A tyrosine on one of the target's helices sits amid the site where a 74-residue minibinder is modelled against a helicase associated domain protein from Robinsoniella. Every structure and binding change here is a computational prediction, not an observation.

Target: MSTFESTKKQTYTRLSWDEWYALAKEFYFLEHHLKIPVNYKTREGFLLGRWIERQRSAYHQKGVYKIDARKIYLLNQIGMMWTLGVRRTWETGYKYCEAYYLEFGNIDIPKNLIYKQMPLGEWLLYQRKCYRLNKISKWKCEKLENLGIKWQIRYRRHEREK

Starting binder: SILEEIKRIGEEYAKEKGVMQPLIYALEVVKGNERLEELLLSTVKKLVKEDLSREEAPEEFLKFFEEVERIKAQ

That tyrosine is the target's Y73. The binder's second and fourth helices meet it, while its first and second reach a patch around the target's F104. Each trial edits the parent, the best binder so far.

## Trial 1: L62M

If only predicted gains are worth keeping, does L62M qualify?

Result: It doesn't; predicted binding drops sharply. In helix 4, the binder's L62 rests against the target's Y73 and L74. Methionine is also hydrophobic, but the variant has no reliable pose, leaving the cause unclear.

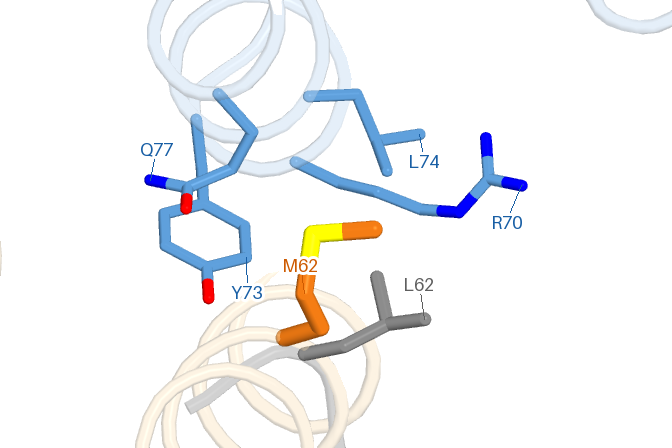
L62M overlaid on the parent's pose, with the old side chain gray, the new one orange and target residues R70, Y73, L74 and Q77 blue. The close-ups each come from a single predicted structure, whose polar contacts are dashed; a bond that most other predictions lack is treated as absent in the text.

## Trial 2: Q21L

With Q21L as the only change, would predicted binding stay the same?

Result: No, it would fall steeply. The binder's Q21, in helix 2, touches the target's I114. Leucine looks a natural partner for isoleucine, yet the model cannot place this variant with confidence.

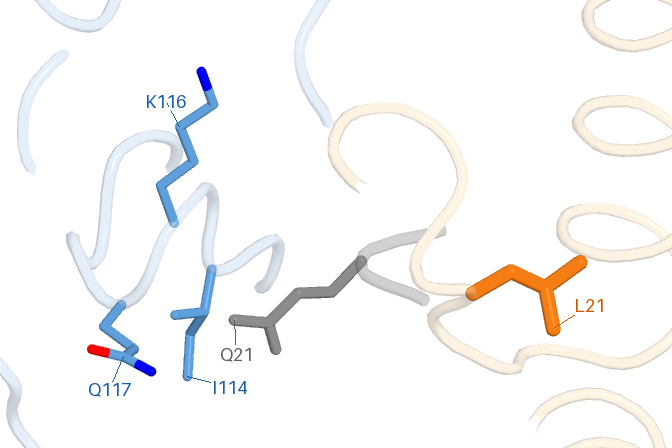
Q21L overlaid on the parent's pose, near target I114, K116 and Q117.

## Trial 3: G18N, P58F, L62M

Do G18N, P58F and L62M leave predicted binding better or worse?

Result: Much worse. The binder's G18 is a loop residue without steady target contact, while its P58 backbone hydrogen-bonds to the target's Y73. No dependable pose emerges, as with L62M alone.

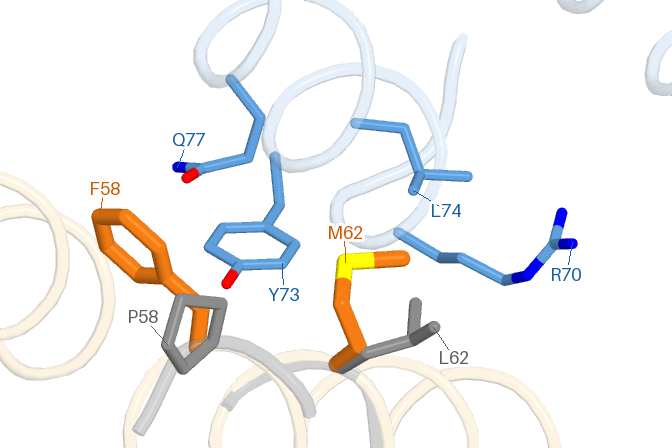
P58F and L62M overlaid on the parent's pose, near target Y73, L74 and Q77.

## Trial 4: L62V

Does L62V make the cut as a predicted gain?

Result: It doesn't; modelled binding falls a long way. Shorter valine may not reach the target's Y73 and L74 as leucine does, though there is no trustworthy pose to check.

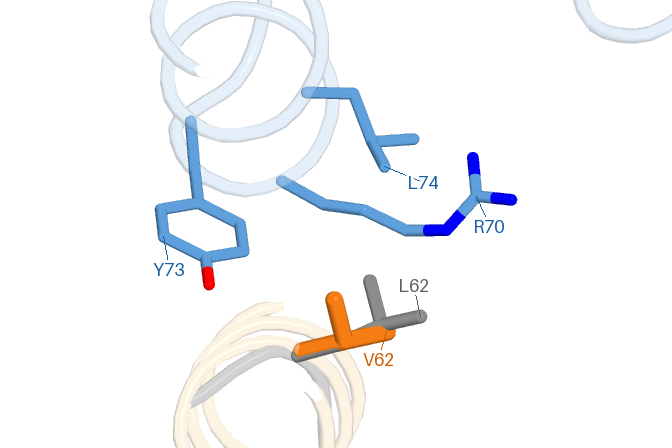
L62V overlaid on the parent's pose, near target R70, Y73 and L74.

## Trial 5: F65W

Would F65W alone leave predicted binding unchanged?

Result: No, it would drop sharply. The binder's F65, in helix 4, lies against the target's A69, R70 and Y73. Tryptophan's larger ring may not fit, and the pose becomes uncertain.

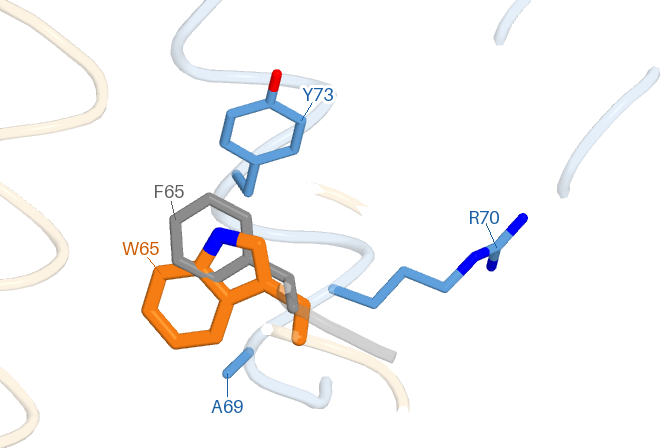
F65W beside target A69, R70 and Y73.

## Trial 6: M20F, Q21L, P22I

Is predicted binding better or worse with M20F, Q21L and P22I?

Result: Far worse. In helix 2, the binder's M20 touches the target's F104 and L113, and its P22 touches the target's Y73. This greasier stretch finds no convincing pose, but neither does Q21L alone.

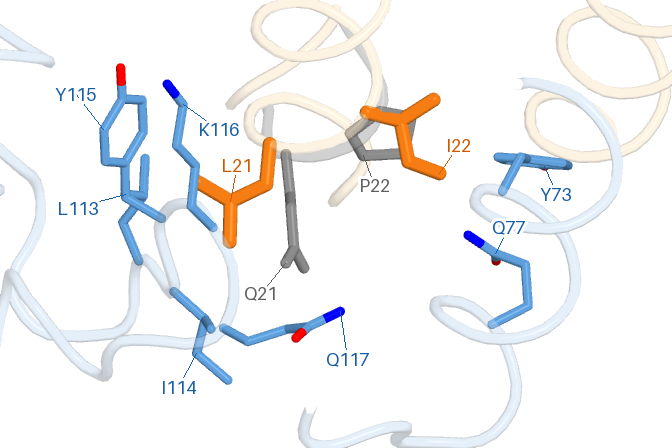
Q21L and P22I overlaid on the parent's pose, near target Y73, Q77 and I114.

## Trial 7: Y25V

Does Y25V earn a place by improving predicted binding?

Result: It doesn't; the predicted loss is large. The binder's Y25, in helix 2, spans the target's A69, I72 and Y73. Valine probably covers too little of that surface, and no firm pose remains.

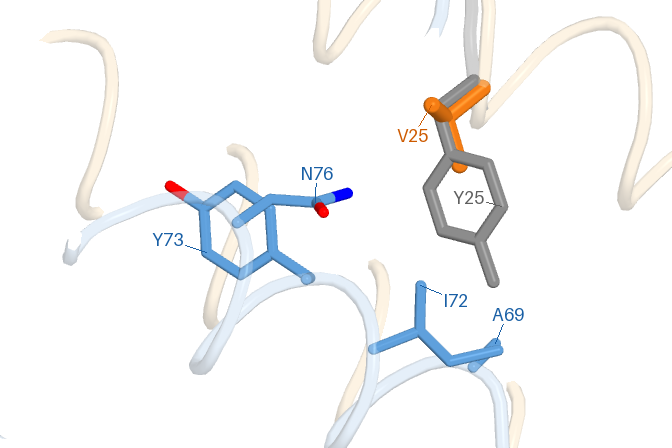
Y25V overlaid on the parent's pose, near target A69, I72 and Y73.

## Trial 8: E69F

If E69F were the only difference, would modelled binding hold steady?

Result: No, it would fall steeply. The binder's E69, in helix 4, sits by the target's like-charged D68 but hydrogen-bonds to the target's A69 backbone. Phenylalanine's side chain cannot make that bond, and the pose is unreliable.

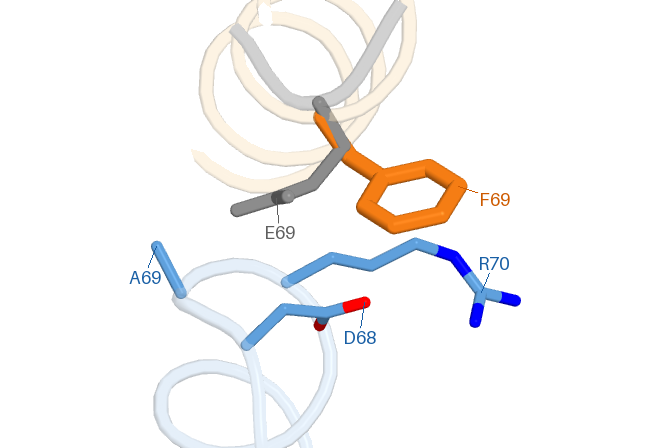
E69F overlaid on the parent's pose, near target D68, A69 and R70.

## Trial 9: F65H

Does F65H help or hurt predicted binding?

Result: It hurts badly. Histidine is smaller and more polar than phenylalanine, perhaps a poor cover for the target's A69, R70 and Y73. The model settles on no clear pose.

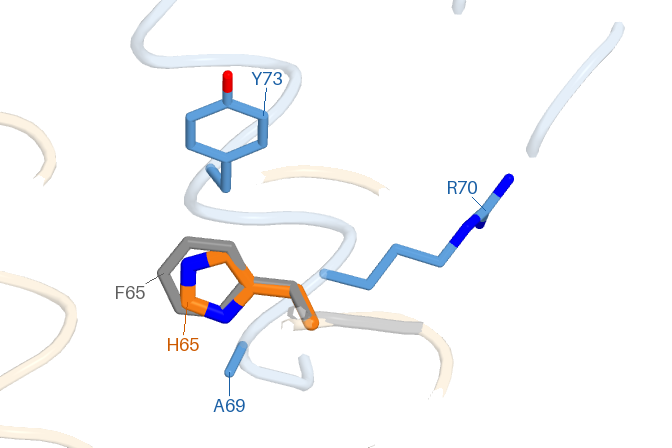
F65H overlaid on the parent's pose, near target A69, R70 and Y73.

## Trial 10: E69K

Counting only predicted gains, does E69K qualify?

Result: It doesn't; expected binding drops sharply. Lysine could pair with the target's D68, but cannot accept a hydrogen bond from the target's backbone as glutamate can. No credible pose results.

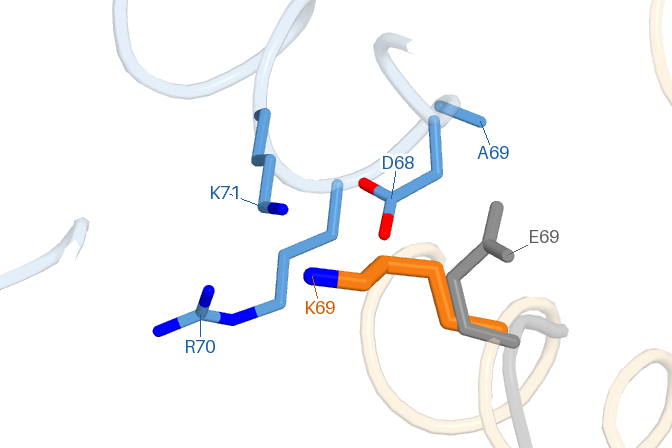
E69K overlaid on the parent's pose, near target D68, A69, R70 and K71.

## Trial 11: P22D, E56Q, L62M

Would P22D, E56Q and L62M together leave predicted binding unchanged?

Result: No, it would rise greatly, and this becomes the parent. Where proline only leaned on the target's Y73, the binder's D22 also hydrogen-bonds to it and to Q77. The binder's M62 reaches the target's R70 as well as Y73 and L74. Position 56, in helix 4, has no steady target contact before or after.

Helix 1 gains contacts with the target's F104, N106 and R156, while the binder's I24 leaves the target's Y100 and its E66 loses a salt bridge to the target's R70. The new hydrogen bonds are a plausible cause, but P22D is never tested alone. L62M, so costly by itself, is tolerated in this company.

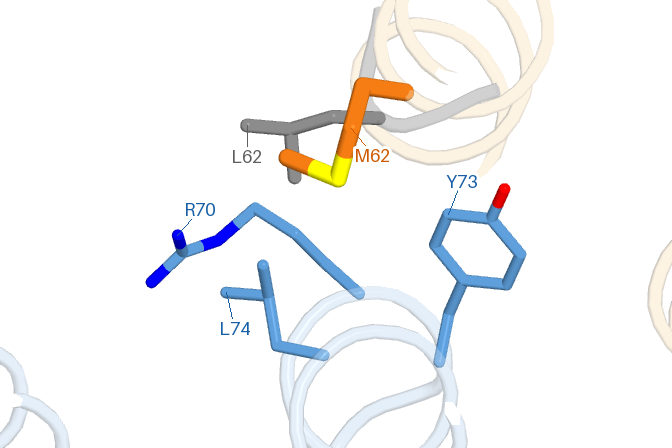
L62M beside target R70, Y73 and L74.

## Trial 12: P58F

Does P58F leave predicted binding better or worse than the parent's?

Result: Better, so it is carried forward. Proline now only grazes the target's Y73 and Q77, whereas phenylalanine settles against both and L74, probably burying more hydrophobic surface. Elsewhere, the binder's K7 gains the target's E103, and its R54 loses the target's H158 and E161.

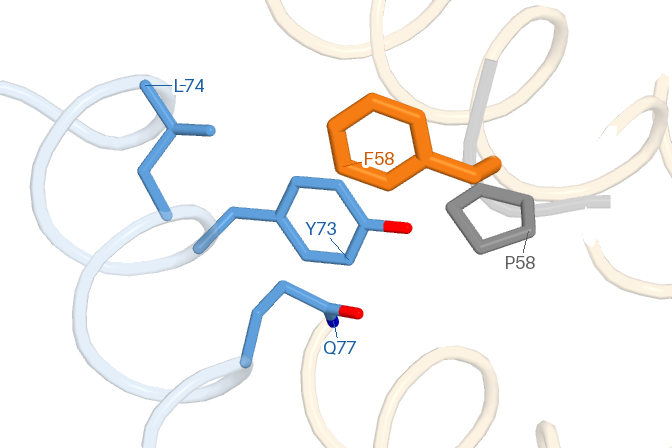
P58F beside target Y73, L74 and Q77.

## Trial 13: F58K

Is F58K worth keeping as a predicted improvement?

Result: It isn't; modelled binding goes down. Lysine hydrogen-bonds to the target's Q77 but gives up the ring's packing, and the binder's D22 loses its own bond to Q77. Packing seems worth more here.

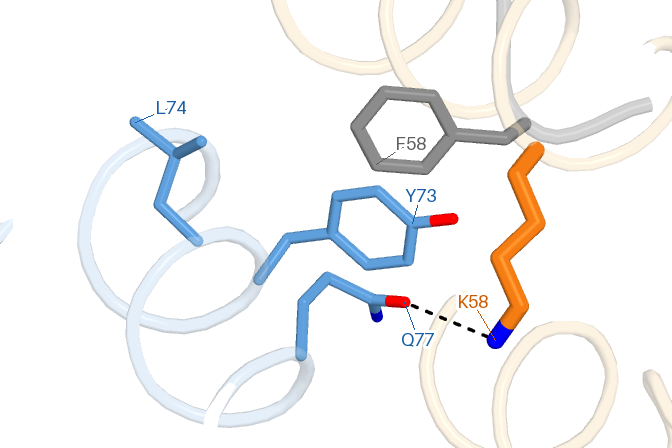
F58K beside target Y73, L74 and Q77.

## Trial 14: G18H, M20F, F65W

With G18H, M20F and F65W, would predicted binding stay level?

Result: No, it would plunge. The binder's G18 backbone now bonds to the target's H158, and its M20 touches the target's F104 and P110. All these edits add bulk, and the pose becomes doubtful, as it did earlier with F65W alone.

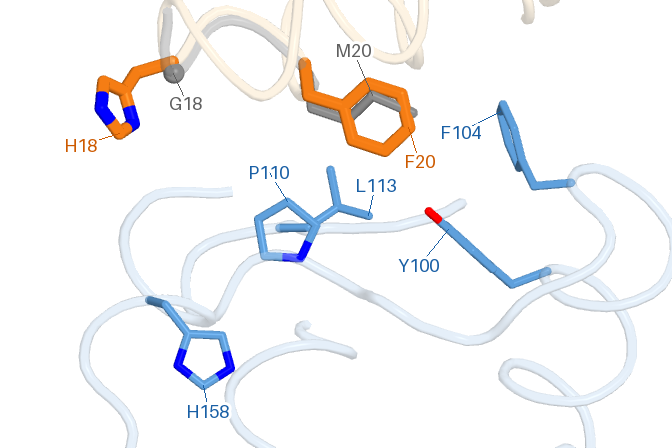
G18H and M20F near target F104, P110, L113 and H158.

## Trial 15: E69Q

Is predicted binding better or worse with E69Q?

Result: Worse. Glutamine removes the like charge beside the target's D68 and still touches it, but the bond to the target's A69 backbone disappears, as does the binder's K7 contact with the target's E103. The backbone bond may outweigh the repulsion.

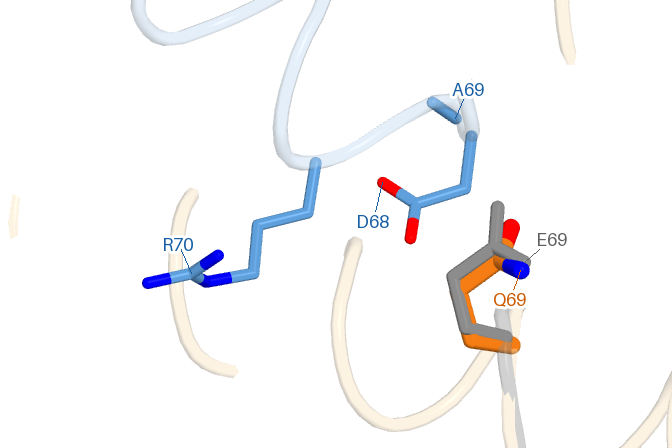
E69Q beside target D68, A69 and R70.

## Trial 16: K7N, F58M, E66R

Do K7N, F58M and E66R qualify as a predicted gain?

Result: They don't; computed binding falls steeply. The edits shorten the binder's helix 1 contact with the target's E103 and F104, remove its ring at 58, and put a positive charge near the target's R70, which glutamate only brushed. With no reliable pose, blame cannot be assigned.

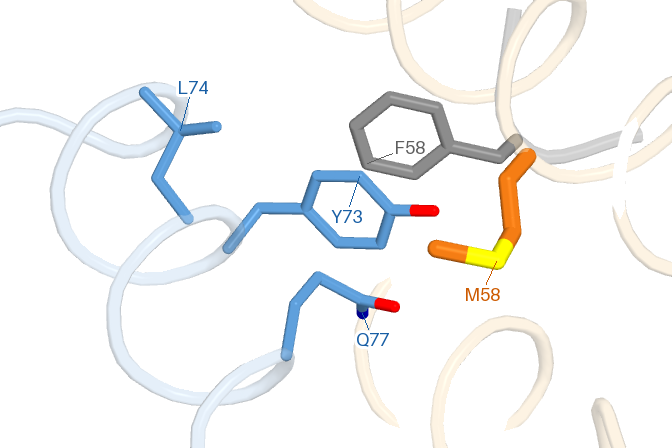
F58M beside target Y73, L74 and Q77.

## Trial 17: E11V, F58K, M62L

Would E11V, F58K and M62L leave modelled binding where it is?

Result: No, it would decrease. In helix 1, valine keeps the contact with the target's F104 but loses glutamate's hydrogen bond to N106. Leucine misses the target's R70, lysine again trades packing for a Q77 bond, and the binder's K15 loses hydrogen bonds. F58K alone is already a predicted setback, so the others' share is unclear.

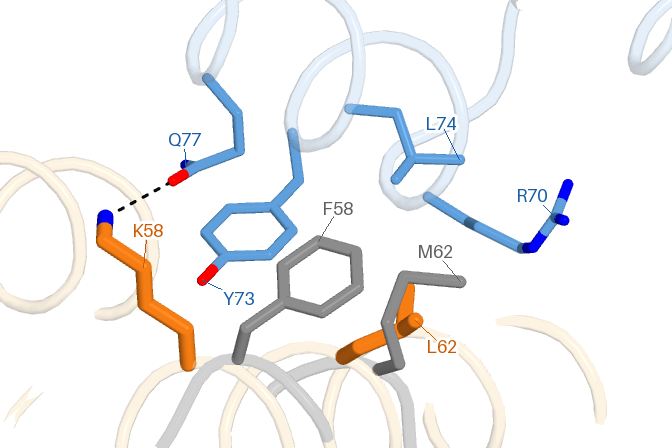
F58K and M62L beside target R70, Y73, L74 and Q77.

## Trial 18: K15Q, F65Y, E69D

Do K15Q, F65Y and E69D help or hurt predicted binding?

Result: They hurt badly. In helix 1, glutamine keeps lysine's backbone-mediated bonds with the target's D108 and H158 but loses the N106 bond and D108 packing. Tyrosine keeps phenylalanine's contacts, and aspartate bonds to the target's backbone at both A69 and R70. Helix 2 loses some contacts with the target's A69, Y73 and L113. No single edit can be blamed.

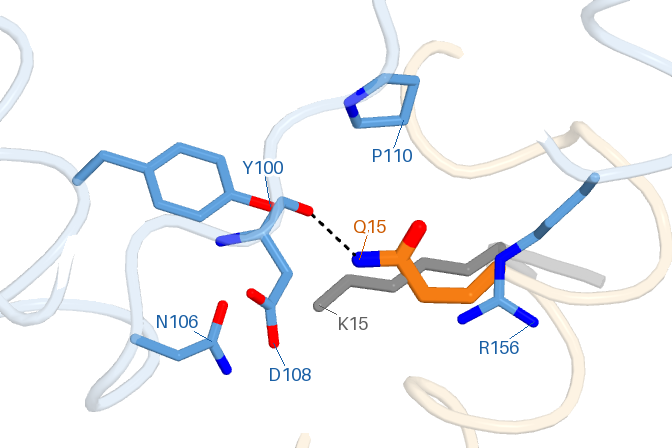
K15Q near target N106, D108 and P110.

## What this target wants

The best design comes from trial 12. It carries P22D, E56Q, P58F and L62M, and has a confidently modelled interface and far better predicted binding than the start.

Final binder: SILEEIKRIGEEYAKEKGVMQDLIYALEVVKGNERLEELLLSTVKKLVKEDLSREQAFEEFMKFFEEVERIKAQ

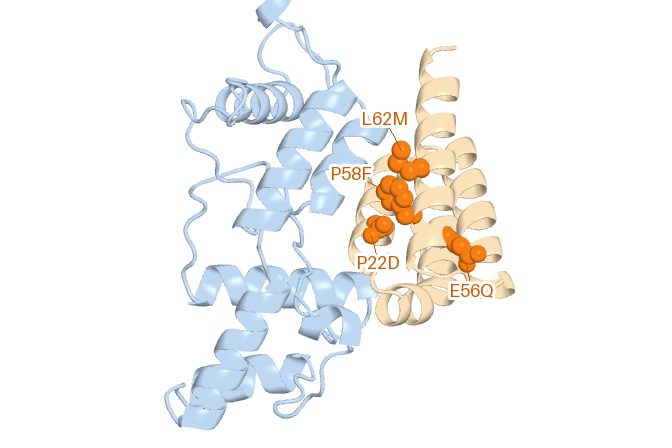
The final complex, with the target pale blue, the binder pale orange and side chains changed from the start as orange spheres.

The predictions favor surrounding the target's Y73 with aromatic and hydrophobic side chains: the binder's Y25, F58, F61, M62 and F65, with M62 supported only alongside D22 and Q56. Polar partners complete that face, with the binder's D22 bonding to the target's Y73 and Q77, and its E69 to the target's A69 backbone.

Around the target's F104, the favored design packs the binder's M20 and I24, while its E11 and K15 bond to the target's N106 and its Q21 to the target's I114 backbone.

In the binder, the predictions argue against valine at 25 or 62, leucine at 21, lysine at 58, tryptophan or histidine at 65, and replacing E69 merely because it sits near a like charge.